User: The target is dihydroneopterin aldolase from Candidatus Legionella polyplacis.

Target sequence: MYILKIKKLSVETRIGIYEWEQKINQNLKLDIDIKTKYNQHDDQIDNVIDYTEIINTINSHLKNNSFKLIETVAYSTAKIIKNKFKLNSVKITVCKPQTITNAKNVCITLKC

Starting minibinder sequence: MSEAEMRARLDILVDVYVDTYAQAQAIEKRSPRLSDADRREVARLKREMHALVRRADARVGSHGPNAEFDYMLTRMRQLQALIRALAAQ

Structure prediction before any mutation:
């Protein structure tokens, strides 16, 4: 069994509880772990997960929607890719860079 | 200063912020040509602009000197000028 890791994926979205945050596109950083199988060991692209299409799906989802909470970003992103690509196990971490606090960023992790 | 007057000043500040934030993002998308120092500076300027908008938003509806809003707008326009200077190089 293999783990496909997509690390530090930068995706633009509207994110935040303040009205003015909804007027800008902020970059979120996503880390995504997907458990996958490669049973054929035949060096054929058709027998492995299409991570490019997963990334495209995530980009589209975040660019076409707005969010108040990073929890909602994590849940909706995981749900969409899990359903579209028939994934058994997805771990997603979503980080929003802090711009006015003592912390560098705030992150949420969902495993489903 | 009335809450309506504060909201009007906040709207002006937000308009400058939104336009400048978009310019900052455009600079960041030139990534292969942007030095590490310039990338850090754009990120710093974005953080300062964001903090300034939060400060102005929190000020709406509270008592305080009118000069505070004038300062925040002046500072936001200074940050705009810095971003524009980076965009021009």
């Amino acid at each position: 069994m293999y783990i496909l890791k997509i690390k530090k994926l930068s995706v633009e979205t509207r994110i935040g509880i303040y009205e003015w945050e909804q007027k800008i596109n902020q970059n979120l950083k996503l880390d995504i772990d997907i458990k996958t199988k490669y049973n054929q060991h035949d060096d054929q692209i058709d027998n492995v997960i299409d991570y490019t299409e997963i990334i495209n799906t995530i980009n589209s989802h975040l660019k076409n929607n707005s969010f108040k909470l990073i929890e909602t970003v994590a849940y909706s992103t995981a749900k969409i890719i899990k359903n579209k690509f028939k994934l058994n196990s997805v771990k997603i971490t979503v980080c929003k860079p802090q711009t006015i606090t003592n912390a560098k960023n705030v992150c949420i992790t969902l495993k489903c | 200063m009335s809450e309506a007057e504060m909201r009007a000043r906040l709207d002006i500040l937000v308009d400058v912020y939104v336009d400048t934030y978009a310019q900052a993002q455009a600079i960041e998308k030139r990534s292969p040509r942007l030095s590490d120092a310039d990338r850090r500076e754009v990120a710093r300027l974005k953080r300062e602009m964001h903090a300034l908008v939060r400060r102005a938003d929190a000020r709406v509806g509270s008592h305080g000197p009118n000069a505070e809003f004038d300062y925040m707008l002046t500072r936001m326009r200074q940050l705009q000028a810095l971003i524009r200077a980076l965009a021009a190089q």

Advisor: All the structures and binding effects discussed here are computed predictions, not laboratory measurements.

User: Does Lys29→Arg make the binder stick better to the target?

Advisor: No, predicted binding stays roughly where it was. Lys29, on the binder's first helix, forms a salt bridge with target Glu12, and arginine keeps it. Either positive side chain seems to suit that carboxylate. The starting design remains the current lead.

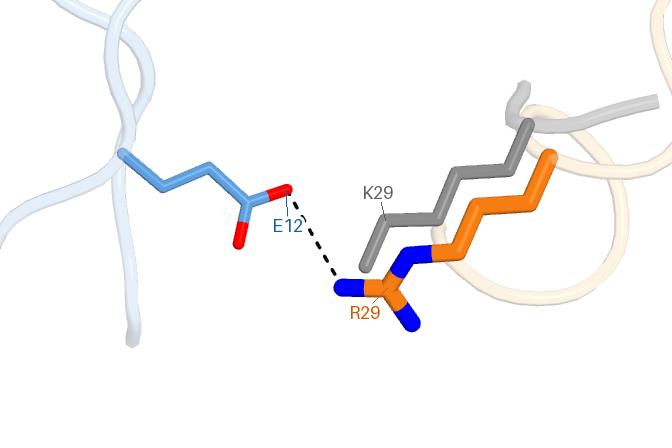
Lys29→Arg beside target Glu12, with the old side chain in gray, the new one in orange and target residues in blue. These views use one predicted model apiece and draw its polar contacts as dashes; a bond that most other predictions lack is treated as absent in the text.

User: Does Tyr21→Arg raise, lower or preserve binding?

Advisor: It lowers predicted binding sharply. Tyr21, on the first helix, rests against target Ile24, whereas the mutant has no reliable placement on the target. A broad ring probably covers that hydrophobic side chain better than a flexible, charged one can.

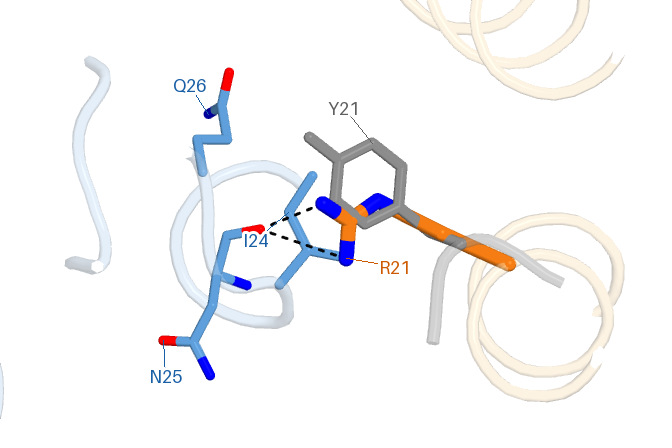
Tyr21→Arg with target Ile24, Asn25 and Gln26.

User: Does the Arg47→Asn mutant outperform the current lead?

Advisor: No, they are predicted to perform alike. Arg47, on the binder's second helix, only grazes target Gln98 and Thr99, and asparagine just brushes Thr99. There appears to be little to lose by giving up the length and charge.

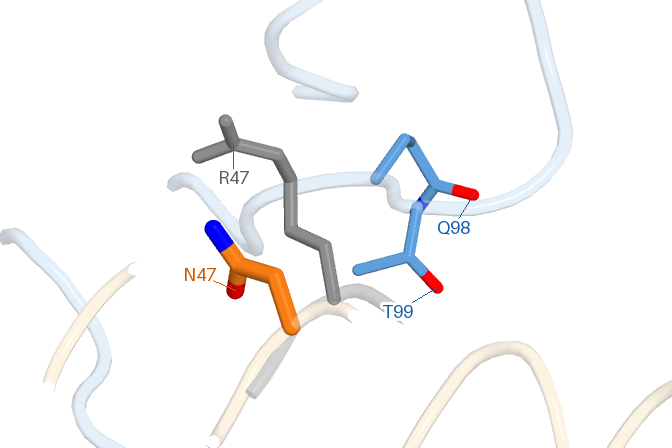
Arg47→Asn with target Gln98 and Thr99.

User: Can I order Arg47→Gln without worrying about losing binding?

Advisor: Binding is expected to hold steady. Glutamine settles against target Thr99, which arginine only skims, but the closer contact brings no clear benefit. The current lead keeps Arg47.

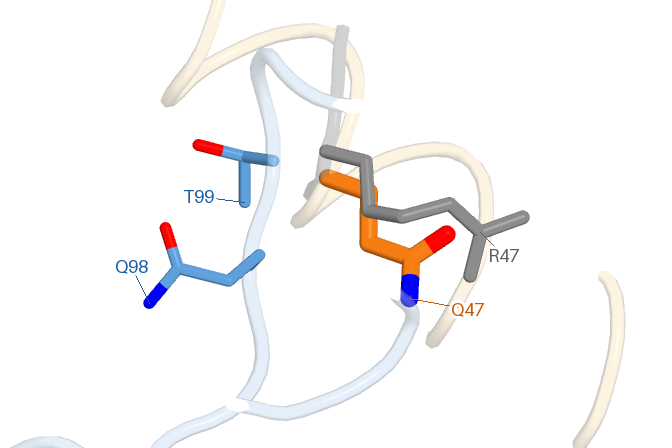
Arg47→Gln with target Gln98 and Thr99.

User: Does Asp57→Phe help the binder stick?

Advisor: No, it makes predicted binding much worse. Asp57, on the second helix, lies against target Trp20, and with phenylalanine no dependable complex emerges. An aromatic ring might seem a natural partner for tryptophan, but this spot may need something smaller and polar.

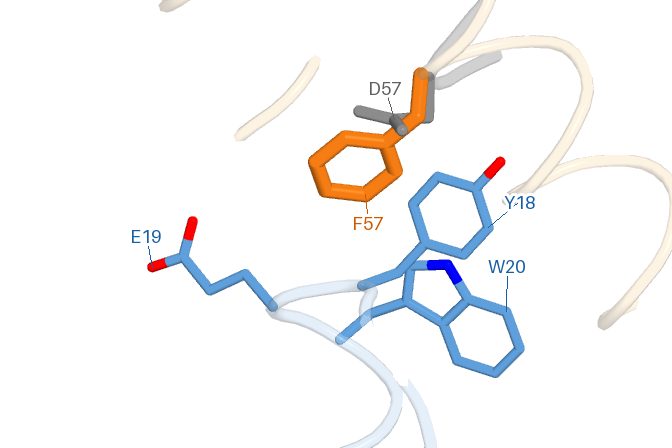
Asp57→Phe with target Tyr18, Glu19 and Trp20.

User: Is binding raised, lowered or preserved by Asp57→Glu?

Advisor: It is lowered in the prediction. Glutamate keeps the charge and adds a methylene group, yet the binder can no longer be placed with certainty. This suggests that aspartate's fit against target Trp20 depends on its length, and that charge alone is not enough.

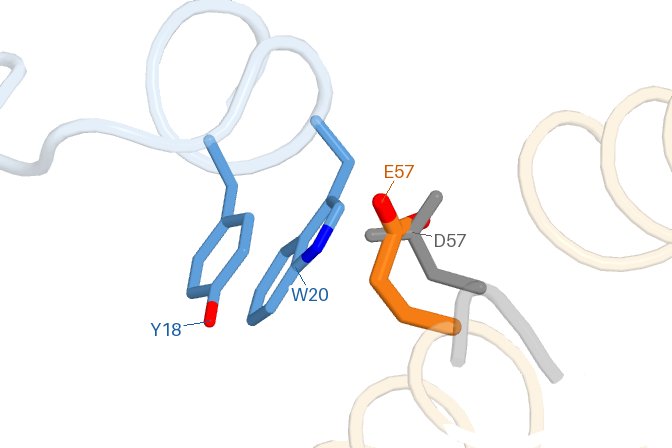
Asp57→Glu with target Tyr18 and Trp20.

User: Does Tyr21→Lys beat the current lead at binding?

Advisor: No, it is predicted to underperform by a wide margin. The ring that covers target Ile24 is gone, and the mutant finds no convincing bound arrangement. As with arginine, the likely trouble is trading an aromatic surface for a charged chain beside a hydrophobic residue.

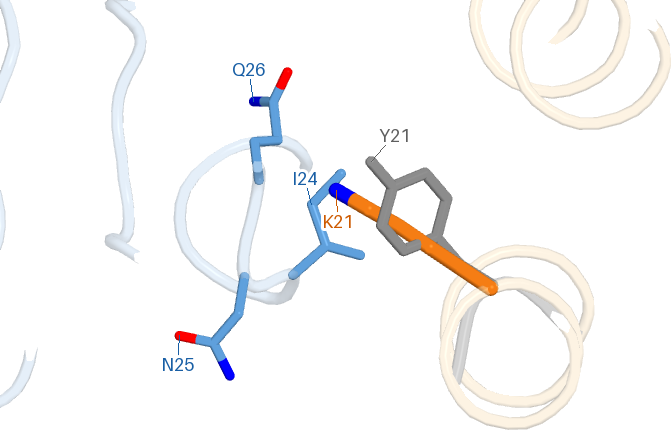
Tyr21→Lys laid onto the earlier design's pose, with target Ile24, Asn25 and Gln26.

User: Is Tyr17→Asn safe to order as far as binding goes?

Advisor: No, binding is expected to drop steeply. Tyr17, on the first helix, touches both Trp20 and Ile24 of the target, while the mutant has no trustworthy docked position. Asparagine is probably too short and polar to span that hydrophobic patch.

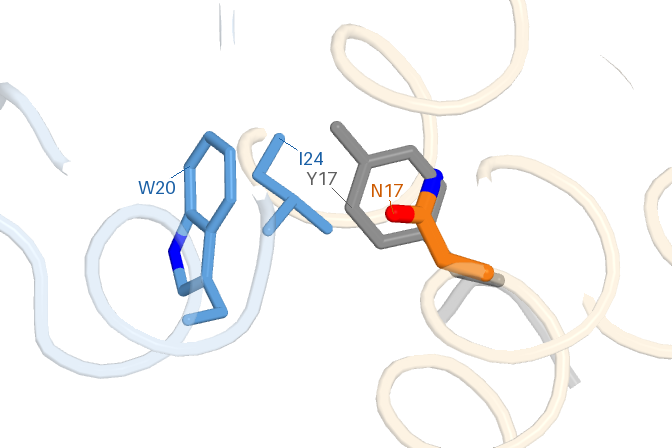
Tyr17→Asn laid onto the earlier design's pose, with target Trp20 and Ile24.

User: Does the binder hold the target better with His50→Tyr?

Advisor: Yes, predicted binding improves. His50, on the second helix, contacts target Trp20 and Thr99 and hydrogen-bonds to the latter. Tyrosine still touches both, extends to target Glu21 and Ile100, and makes its hydrogen bond to Glu21 instead. Binder Asp57 also gains a hydrogen bond to target Trp20. The longer aromatic side chain plausibly fills this site better while bringing its hydroxyl to a carboxylate. This mutant becomes the current lead.

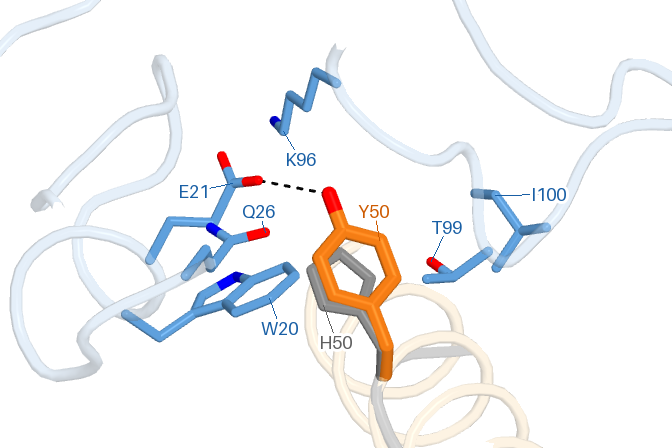
His50→Tyr with target Trp20, Glu21, Gln26, Lys96, Thr99 and Ile100.

User: Tell me whether Asp57→Gly raises, lowers or preserves binding.

Advisor: It lowers modelled binding greatly. Glycine loses the hydrogen bond to target Trp20 and hardly reaches that residue. The binder shifts, separating its Tyr17, Val18 and Tyr21 from target Trp20, Lys23 and Ile24, respectively. A new salt bridge from binder Asp11 to target Lys23 does not compensate. Aspartate may help hold the binder in register, and glycine may also loosen the helix.

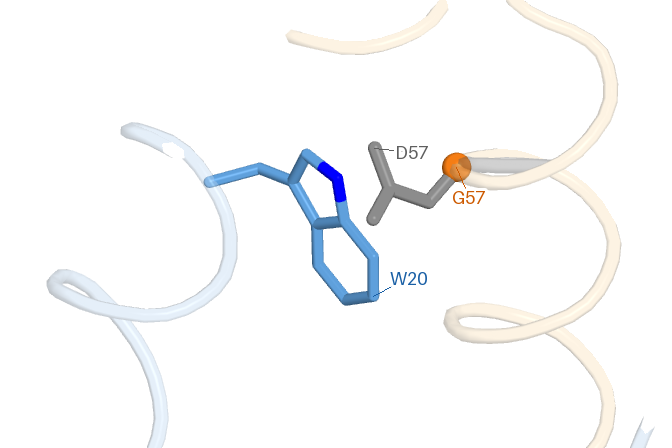
Asp57→Gly with target Trp20, the old binder laid onto the new pose.

User: Does the Asp57→Met mutant bind better than the current lead?

Advisor: No, it is predicted to fall far behind, and where it sits on the target is uncertain. Methionine is a poor stand-in for the carboxylate that hydrogen-bonds to target Trp20. Together with phenylalanine, glutamate and glycine, it points to a need for a short hydrogen-bond acceptor here.

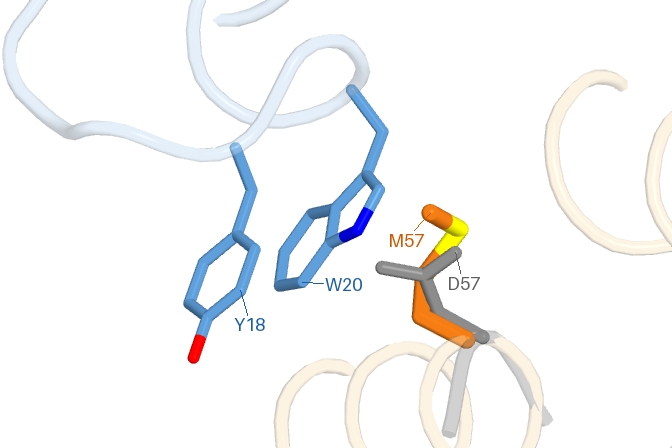
Asp57→Met laid onto the earlier design's pose, with target Tyr18 and Trp20.

User: Can I use Arg54→Asp without giving up binding?

Advisor: No, binding is expected to drop. In the current lead, Arg54 on the second helix lies against target Tyr18, Trp20 and Ile100 and hydrogen-bonds to Tyr18. Aspartate keeps Trp20 and Ile100 but loses Tyr18, and binder Asp57 loses its hydrogen bond to target Trp20. Another negative charge one helical turn from Asp57 may disturb it.

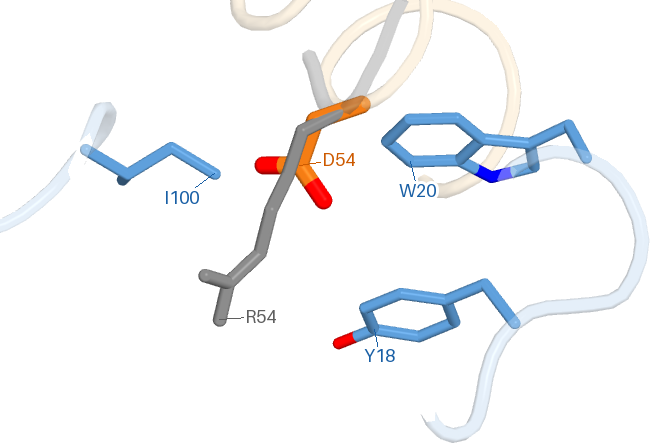
Arg54→Asp with target Tyr18, Trp20 and Ile100.

User: Does Arg47→Lys tighten the binder's grip?

Advisor: No, computed binding is about the same. Arg47 now leans on target Thr99, and lysine does likewise. Binder Tyr17 loses contact with target Trp20, at no evident cost. Position 47 again looks tolerant, and the substitution is not kept.

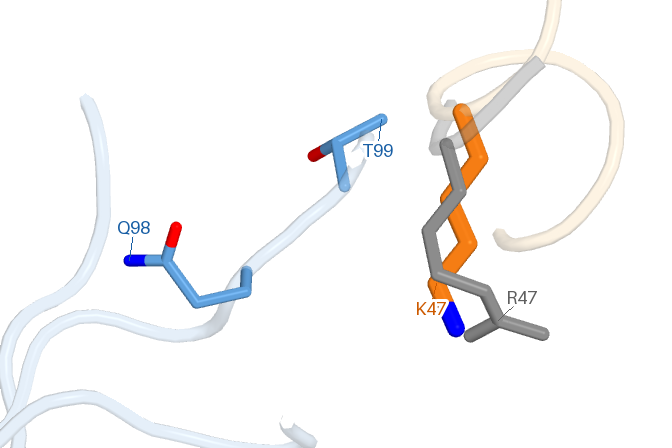
Arg47→Lys with target Gln98 and Thr99.

User: Does binding rise, fall or hold with Tyr17→Phe?

Advisor: It is predicted to rise. Phenylalanine keeps the contacts with target Trp20 and Ile24 while shedding the hydroxyl. Binder Tyr50 also gains contacts with target Ile24 and Gln26 and a hydrogen bond to target Lys96. Given the asparagine result, the ring seems to be what matters, and a wholly nonpolar one may let the interface settle better. The current lead now carries His50→Tyr + Tyr17→Phe.

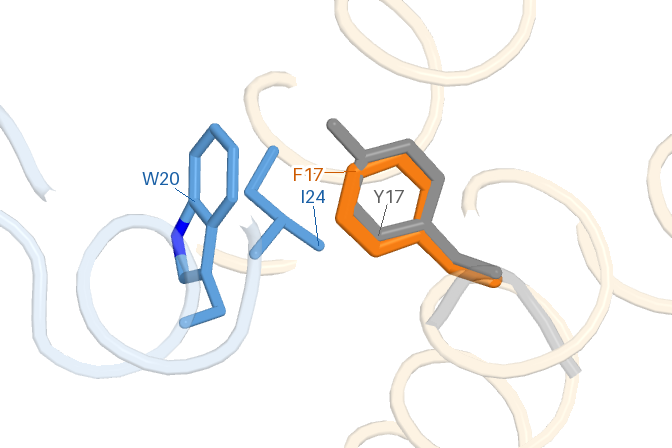
Tyr17→Phe with target Trp20 and Ile24.

User: Does Arg54→Gln outperform the current lead?

Advisor: No, the two are predicted to bind alike. Glutamine stays against target Trp20 and Ile100 but lets go of Tyr18, and binder Arg47 comes away from target Thr99. Since aspartate also loses target Tyr18, its penalty more likely reflects its charge or shortness than that missing contact. Arg54 stays.

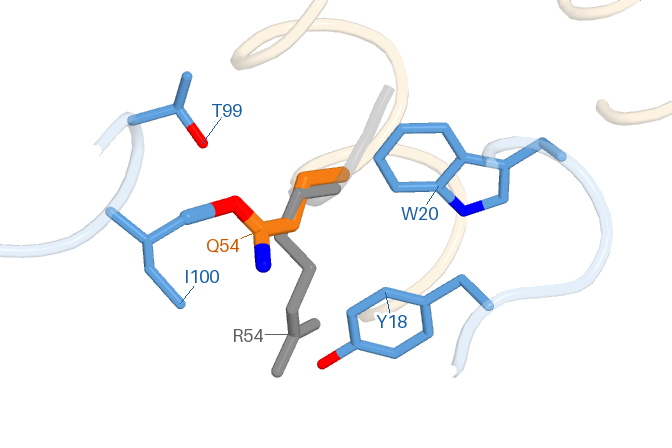
Arg54→Gln with target Tyr18, Trp20, Thr99 and Ile100.

User: Can I order Gln25→Asn without risking binding?

Advisor: Yes, going by the prediction, binding should improve. Binder Gln25, on the first helix, hydrogen-bonds to the backbone of target Asn25, and the new asparagine does the same, while binder Tyr50 loses contact with target Ile24. These contacts do not explain the gain, though a shorter side chain may give up less freedom in making the bond. The substitution joins the current lead.

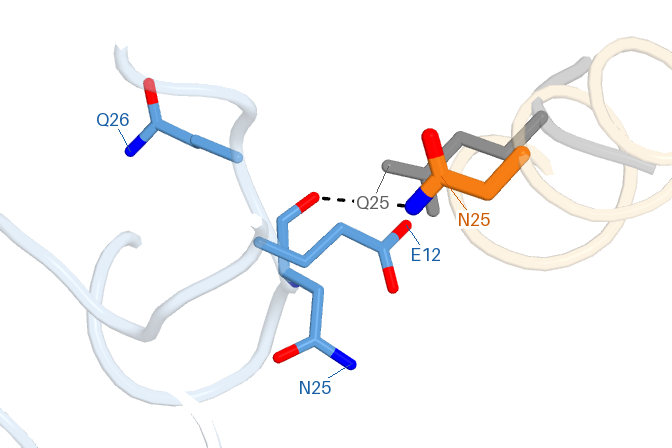
Binder Gln25→Asn with target Glu12, Asn25 and Gln26.

User: Does Arg9→Gln make the binder stick better?

Advisor: No, predicted binding stays about level. Neither residue at this first-helix position makes lasting contact with the target. Binder Asp57 loses its packing against target Trp20, with no clear effect. The current lead keeps Arg9.

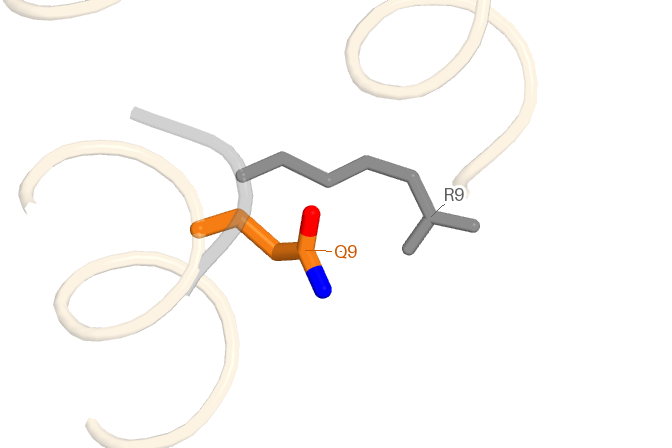
Arg9→Gln, with no target residue close enough to be drawn.

User: Which design is best overall, and what does this target want from a binder?

Advisor: The best carries Tyr17→Phe + Gln25→Asn + His50→Tyr. It is predicted to bind far better than the starting design, and its interface is modelled with confidence.

Final sequence: MSEAEMRARLDILVDVFVDTYAQANAIEKRSPRLSDADRREVARLKREMYALVRRADARVGSHGPNAEFDYMLTRMRQLQALIRALAAQ

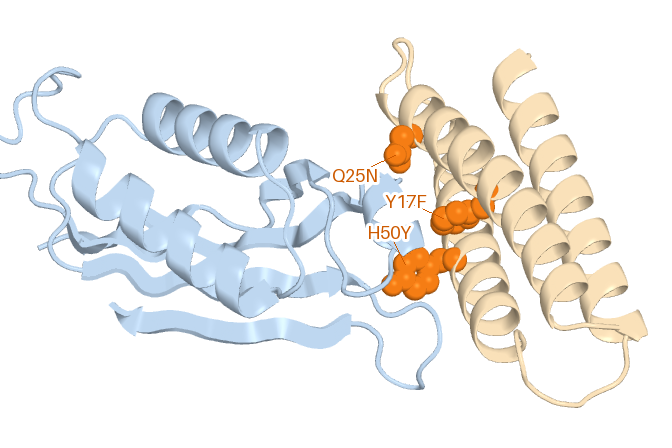
The whole final complex, with the target in pale blue, the binder in pale orange and the side chains that differ from the start as orange spheres.

The predictions favor a binder that covers target Trp20 and Ile24 with nonpolar surface. Binder Val14, Phe17 and Val53 meet Trp20, while Phe17 and Tyr21 meet Ile24. Positions 17 and 21 appear to need rings, with phenylalanine preferred at 17. At binder position 50, tyrosine is favored over histidine, combining contact with target Trp20 and hydrogen bonds to target Glu21 and Lys96. At 57, aspartate hydrogen-bonds to target Trp20 and beats every replacement tried.

Around that core, binder Val18 rests on target Lys23, a short amide at 25 suits the backbone of target Asn25, and either lysine or arginine at 29 pairs with target Glu12. Binder position 54 accepts arginine or glutamine against target Trp20 and Ile100, and positions 9 and 47 tolerate the substitutions tried. The predictions argue against a small polar residue at 17, a positively charged chain at 21, aspartate at 54, and lengthening or removing the side chain at 57.